User: The target is the ribosomal silencing factor RsfS from a Clostridiaceae bacterium.

Target sequence: MARSLQLAEQIETILDSKNGQDIEILKIDAKTTLADYFVIVTGSSTIHVKTLADEVVFQIKEKLDISPGHIEGLEDRRWVLIDYGDVVVHVFHQEERNFYDLERLWTATDSIRDHKTAEEQSL

Starting minibinder: PEVLVTMLEADEPLDLEDYLGPDLLSMVIIIARSDEAARRARRRADRAVREARRRGYRAQVYTWRRGDEIIIMLAIGPDPDAHR

Predicted structure:
Amino acid sequence: MARSLQLAEQIETILDSKNGQDIEILKIDAKTTLADYFVIVTGSSTIHVKTLADEVVFQIKEKLDISPGHIEGLEDRRWVLIDYGDVVVHVFHQEERNFYDLERLWTATDSIRDHKTAEEQSL
Amino acid sequence: PEVLVTMLEADEPLDLEDYLGPDLLSMVIIIARSDEAARRARRRADRAVREARRRGYRAQVYTWRRGDEIIIMLAIGPDPDAHR
């Protein structure tokens, strides 16, 4: 139960130590099993977004000897995704945090449509 | 805005028109089970992102891996700075 949650909580602590804003840990519905948790944070500037992302990668490597499988978004620094597999970290600039509203998208799992994976039944 | 979340297999068509709307926030999740299928699906998603942006939408695509699956997430919504 605790390995992916422990990782998410350690990431939260790191983000908080670097003044990450509006930190959320979202438990992702097992319906699709895309991850166990998303960790979402807002940076106040593109430089702050980079600082948050870099610090997570650095400290998780130092503390746990874990490296992410993939990082995207570092060029624009408006929405950085850090892929730890079971935990996916999303570091947003404030504007992008407000726009994409991941909390709403993922907490509304009942609205997920699987219309192209041979799902024939209607609900 | 209204929210639409859709899940596709990597070989299913990605029809951008299904995910555009002035009050629609769309997320398309594409599951690929081979690197080859993932590369094809990502190229299609990248084209969709460019076209959505050309039409005045904000769009982004990201990829990550979980187990034997490669997950491609495409997010599209109306651009608030486009003076709706």
């Amino acid at each position: 139960m605790a390995r992916s949650l422990q990782l998410a909580e350690q990431i939260e602590t790191i983000l908080d130590s670097k003044n990450g804003q509006d930190i959320e840990i979202l438990k992702i519905d097992a319906k699709t099993t895309l991850a166990d948790y998303f960790v979402i944070v807002t940076g106040s500037s593109t430089i702050h977004v980079k600082t948050l992302a870099d610090e997570v990668v650095f400290q998780i490597k130092e503390k746990l000897d874990i490296s992410p499988g993939h990082i995207e978004g570092l060029e624009d620094r408006r929405w950085v995704l850090i892929d730890y597999g079971d935990v996916v970290v999303h570091v947003f600039h404030q504007e992008e945090r407000n726009f994409y509203d991941l909390e709403r998208l993922w907490t509304a799992t009942d609205s997920i449509r699987d219309h192209k994976t041979a799902e024939e039944q209607s609900l | 805005p209204e929210v639409l979340v859709t899940m596709l297999e990597a070989d299913e068509p990605l029809d951008l028109e299904d995910y555009l709307g002035p009050d629609l926030l769309s997320m398309v999740i594409i599951i690929a089970r081979s690197d080859e299928a993932a590369r094809r699906a990502r190229r299609r998603a990248d084209r969709a992102v460019r076209e959505a942006r050309r039409r005045g939408y904000r769009a982004q695509v990201y990829t990550w891996r979980r187990g034997d699956e490669i997950i491609i997430m495409l997010a599209i919504g109306p651009d608030p700075d486009a003076h709706r």

Every structure and binding effect discussed here is computed rather than measured.

The first trial puts lysine in place of the binder's Leu8, which has no lasting contact with the target. Does this make the binder less effective?

Model: No, it is predicted to be about equally effective. Lysine finds no steady partner either, which probably explains the tie. The starting design remains the incumbent, the best so far.

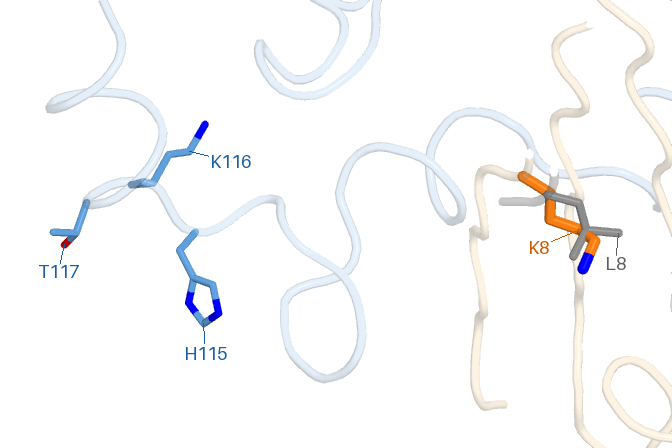
Lysine (orange) in place of Leu8 (gray), with target His115, Lys116 and Thr117 (blue). Each close-up shows one of several predicted models, with close polar atoms joined by dashes; the discussion ignores those that don't recur across predictions.

User: The backbone of binder Pro1 hydrogen-bonds to target Arg104. Is it correct that glutamine in its place outperforms the incumbent?

Model: Yes, predicted binding improves, and this variant becomes the incumbent. The backbone bond persists, and binder Arg66 now rests against target Gly85. A more flexible terminus may help, though the local contacts show no clear cause.

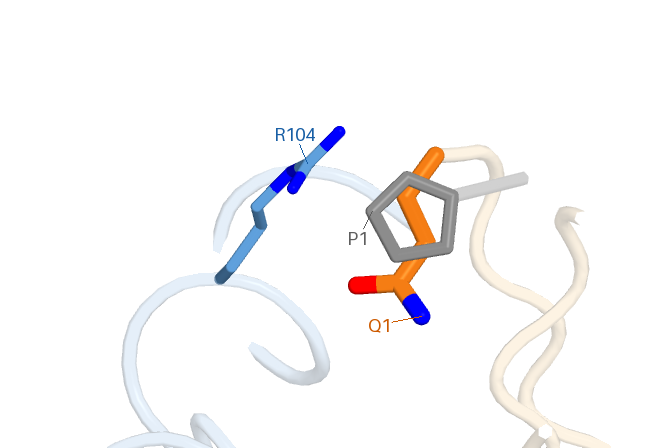
Glutamine in place of Pro1, with target Arg104.

User: Binder Trp64 lies against target Leu34, His70, Leu81 and Asp83, hydrogen-bonding to the last. What is the verdict on lysine in its place: tighter, looser or the same?

Model: Far looser, by prediction. The variant has no reliable bound arrangement. A slender, charged side chain probably cannot stand in for a broad ring against those leucines.

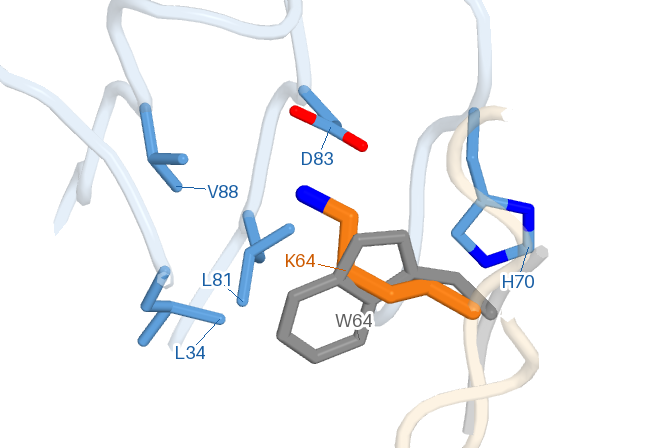
Lysine in place of Trp64, overlaid on the incumbent's pose, with target Leu34, His70, Leu81 and Asp83.

User: Binder Leu25 touches target Tyr100 and Leu105. Does isoleucine in its place cost any binding?

Model: Yes, predicted binding drops, and the binder's placement becomes uncertain. Both residues are hydrophobic and equal in size, so isoleucine's branching nearer the backbone may be the difficulty.

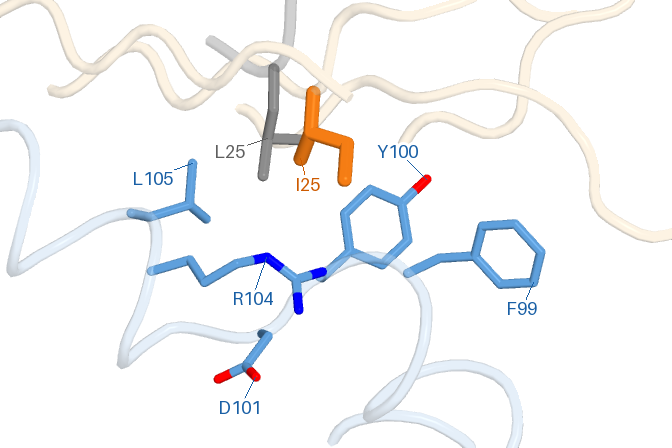
Isoleucine in place of Leu25, with target Tyr100, Arg104 and Leu105.

User: Weaker or stronger: serine in place of binder Ile71, which rests on target Leu34?

Model: Much stronger in the prediction, making this the incumbent. Serine only grazes Leu34, but binder Ile31 now meets that residue, and binder Trp64 hydrogen-bonds to its backbone. Binder Met7 also reaches target Ile112. The smaller side chain may let the target's loop settle closer.

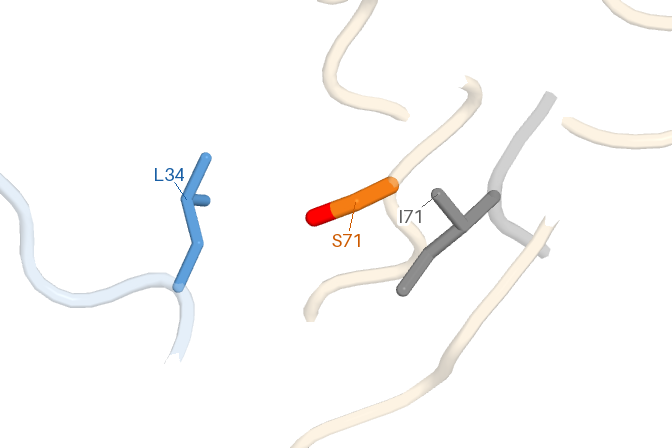
Serine in place of Ile71, with target Leu34.

User: Besides that backbone bond, binder Trp64 now contacts target Leu34, Phe38, Leu81, Asp83 and Val88. Does tyrosine in its place bring stronger binding?

Model: No, modelled binding weakens. Tyrosine keeps the hydrophobic neighbours and adds target His90, but loses Asp83 and the bond to Leu34. Binder Ile31 and Arg66 also leave Leu34, and binder Met7 leaves target Ile112. Since lysine fares poorly too, the site seems to suit tryptophan's large ring and the position of its hydrogen-bond donor.

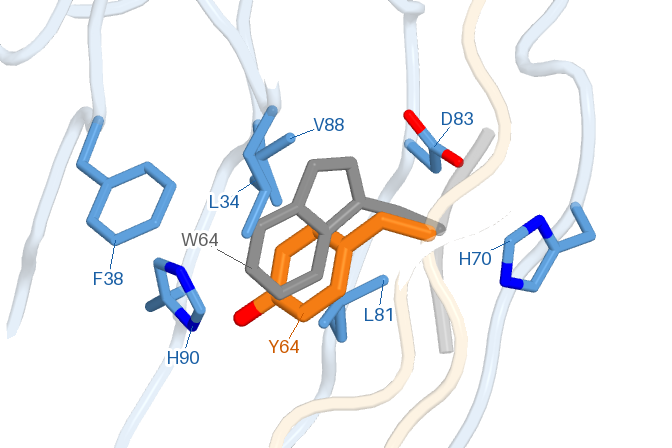
Tyrosine in place of Trp64, with target Leu34, Phe38, Leu81, Val88 and His90.

User: This trial puts lysine in place of binder Arg66 and valine in place of binder Ala75. The arginine forms salt bridges with target Asp36 and Asp86, touches Leu34, Ala35 and Gly85, and hydrogen-bonds to the Thr33 backbone. The alanine touches target Trp79 and Tyr100. Does the pair render the binder less effective?

Model: No, it is predicted to be far more effective, and both substitutions join the incumbent. Lysine keeps arginine's contacts except the Thr33 bond, while valine sits against target Tyr100 and Leu105. Valine suits a strand and may fill this hydrophobic patch better, but neither substitution appears alone, so the credit cannot be assigned.

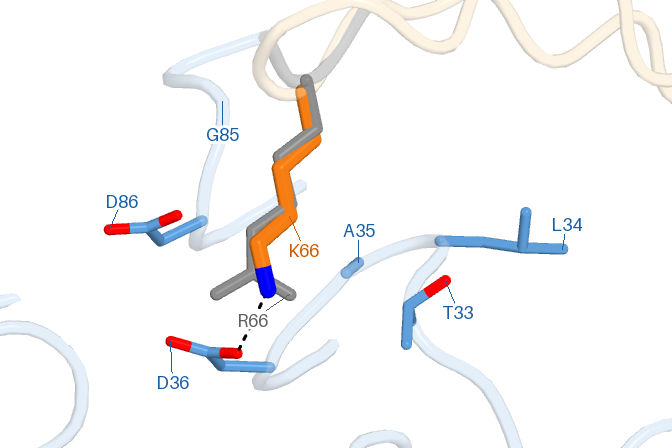
Lysine in place of Arg66, with target Thr33, Leu34, Asp36 and Asp86.

User: Binder Met7 leans on target Ile112. Is it fair to say that tyrosine in its place outperforms the incumbent?

Model: No, computed performance is on par, so methionine stays. Tyrosine meets target Thr32 instead, perhaps an even trade.

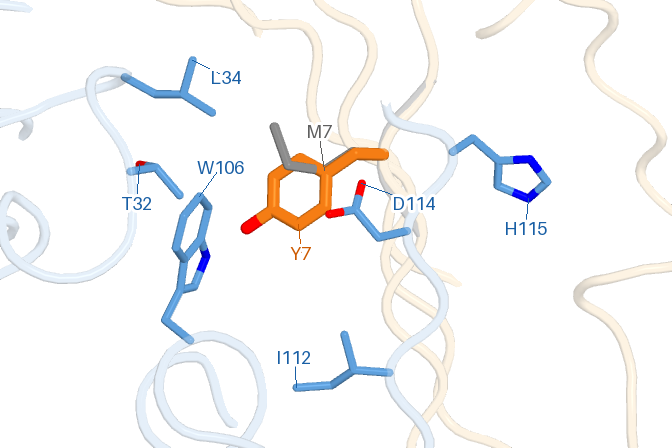
Tyrosine in place of Met7, with target Thr32, Trp106 and Ile112.

User: Binder Arg58 forms salt bridges with target Glu95 and Glu96 and lies against Phe99. Tighter, looser or the same with tyrosine in its place?

Model: Much looser, as modelled, with no dependable placement on the target. Tyrosine carries no positive charge to pair with the glutamates, which is the likely cause.

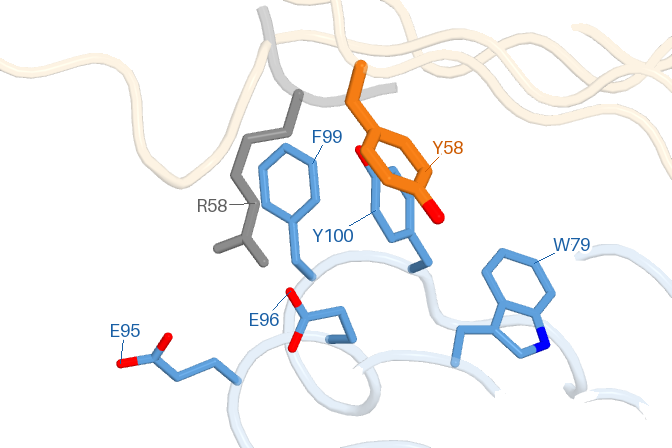
Tyrosine in place of Arg58, with target Glu95, Glu96 and Phe99.

User: Binder Met27 nestles against target Leu105 and Trp106. Does aspartate in its place cost anything?

Model: Yes, a great deal of predicted binding. Aspartate still touches Leu105 and hydrogen-bonds to Trp106, but binder Val5, Trp64 and Val75 lose contact with target Ile112, Trp106 and Leu105, respectively. Burying a charge here probably costs more than the hydrogen bond repays.

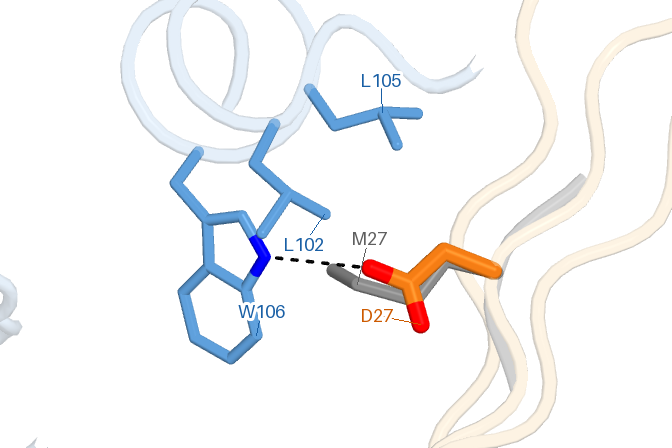
Aspartate in place of Met27, with target Leu102, Leu105 and Trp106.

User: Take tyrosine in place of both binder Arg58, the partner of those target glutamates, and binder Glu69, which hydrogen-bonds to target Thr33. Weaker or stronger?

Model: Far weaker, by prediction, and no convincing complex emerges. Losing Arg58 could account for this by itself, so the effect of tyrosine at position 69 stays unclear.

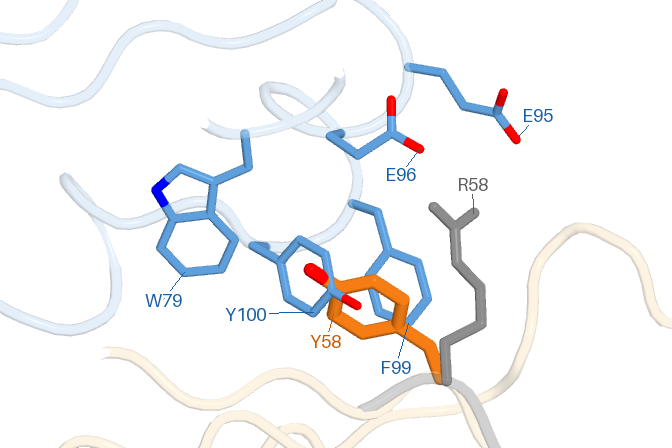
Tyrosine in place of Arg58, overlaid on the incumbent's pose, with target Glu95, Glu96 and Phe99.

User: Binder Arg65 hydrogen-bonds through its backbone to target Asp83. Does lysine in its place strengthen binding?

Model: No, expected binding roughly matches the incumbent, which stays. The bond survives, presumably because it does not involve the binder's side chain.

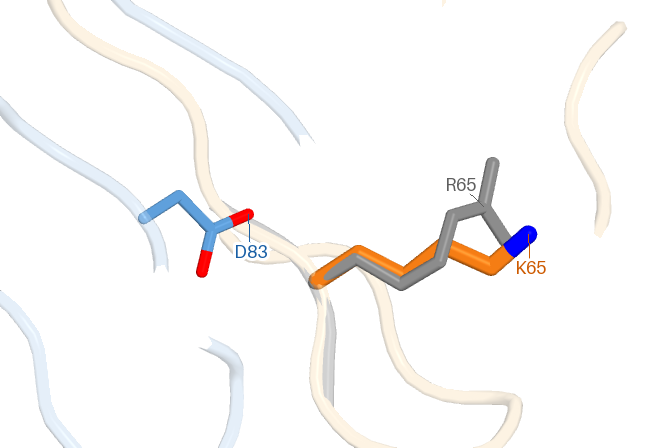
Lysine in place of Arg65, with target Asp83.

User: Binder Glu2 only brushes target Arg104. Does tyrosine in its place make the binder less effective?

Model: No, it is about as effective in the prediction, and the incumbent stands. Tyrosine reaches target Glu120, but this contact near the target's end apparently adds little.

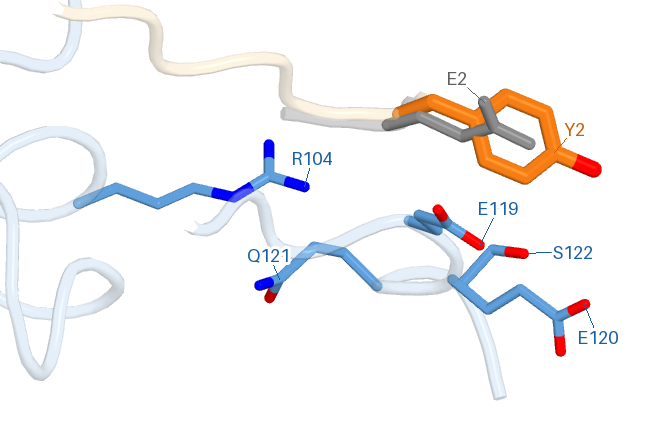
Tyrosine in place of Glu2, with target Arg104 and Glu120.

User: Binder Lys66 pairs with target Asp36 and Asp86 and touches Leu34, Ala35 and Gly85. Is it correct that tyrosine in its place outperforms the incumbent?

Model: No, it is predicted to underperform by a wide margin. Tyrosine lies along the same loops and hydrogen-bonds to Asp36, but the salt bridges vanish. Arginine and lysine both make them, suggesting that positive charge matters here.

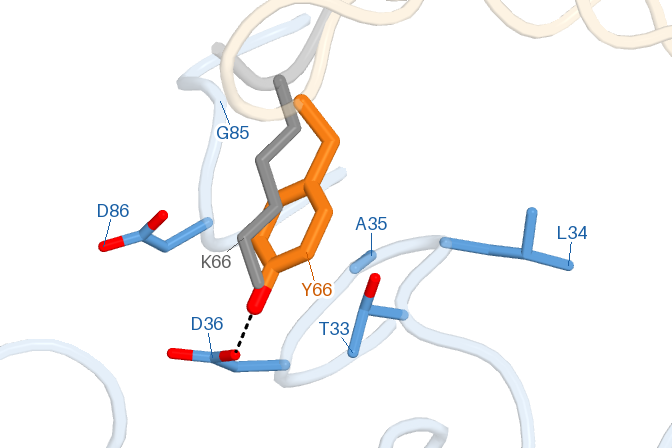
Tyrosine in place of Lys66, with target Thr33, Leu34, Asp36 and Asp86.

User: Binder Gly77 scarcely reaches target Phe99. What is the verdict on leucine in its place?

Model: Far looser predicted binding. Leucine presses on target Phe99 and Tyr100, while binder Arg58 loses its salt bridge to target Glu95. Binder Asp81 also moves away from Glu95's like charge, so the added bulk may be prying this edge of the interface apart.

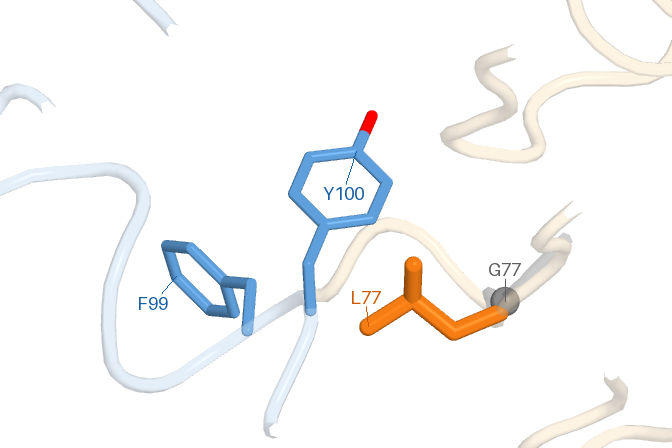
Leucine in place of Gly77, with target Phe99 and Tyr100.

User: Binder Thr6 touches target His115. Is there a cost to serine in its place?

Model: No, computed binding holds about level, and threonine stays. Serine keeps no stable contact, so the touch on His115 probably contributes little.

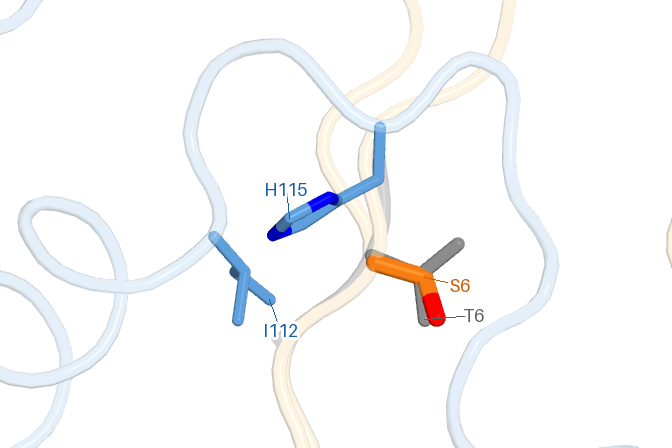
Serine in place of Thr6, with target Ile112 and His115.

User: Weaker or stronger: aspartate in place of binder Glu69, which hydrogen-bonds to target Thr33?

Model: Neither, by prediction, so the incumbent is unchanged. The shorter side chain merely skims target Thr33 and Leu34, suggesting that the hydrogen bond is dispensable.

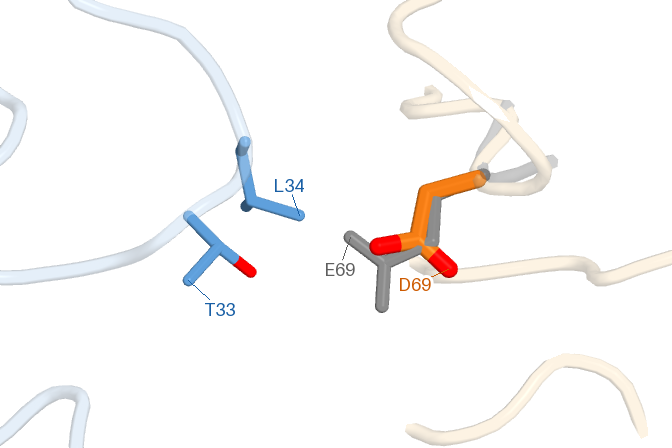
Aspartate in place of Glu69, with target Thr33 and Leu34.

User: Which design is best overall?

Model: The one with glutamine in place of Pro1, lysine in place of Arg66, serine in place of Ile71 and valine in place of Ala75. It is predicted to bind far better than the start, and its interface is modelled with confidence.

Its sequence: QEVLVTMLEADEPLDLEDYLGPDLLSMVIIIARSDEAARRARRRADRAVREARRRGYRAQVYTWRKGDEISIMLVIGPDPDAHR

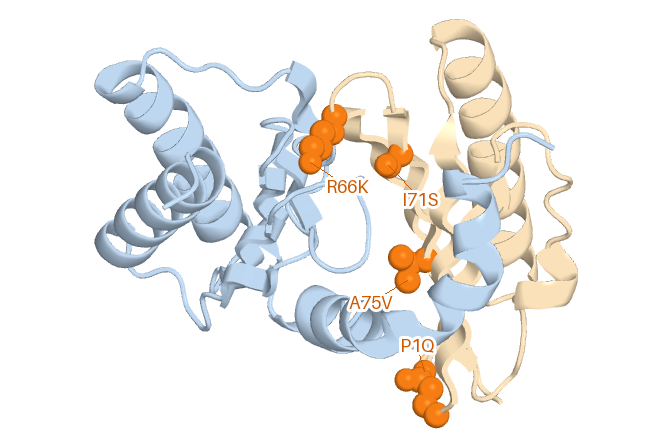
The final complex, with the target pale blue, the binder pale orange and the side chains changed from the start as orange spheres.

User: What does this target want from a binder?

Model: The predictions favor hydrophobic packing flanked by positive charges. On the binder, that means tryptophan at 64 against target Phe38, Leu81 and Val88, a nonpolar residue such as methionine at 27 against target Leu105 and Trp106, and leucine at 25. Arginine at 58 pairs with target Glu95 and Glu96, and a positive residue at 66 with target Asp36 and Asp86. Lysine there is favored in combination with valine at 75. Binder Tyr62 and Met73 also cover target Trp79, though no trial varies them.

Small residues are favored at binder positions 71 and 77, and glutamine over proline at 1, while 2, 6, 7, 8, 65 and 69 tolerate the single substitutions tried. The predictions argue against removing the charge at 58 or 66, burying an acid at 27, adding bulk at 77, using isoleucine at 25, or trading the tryptophan at 64 for something smaller.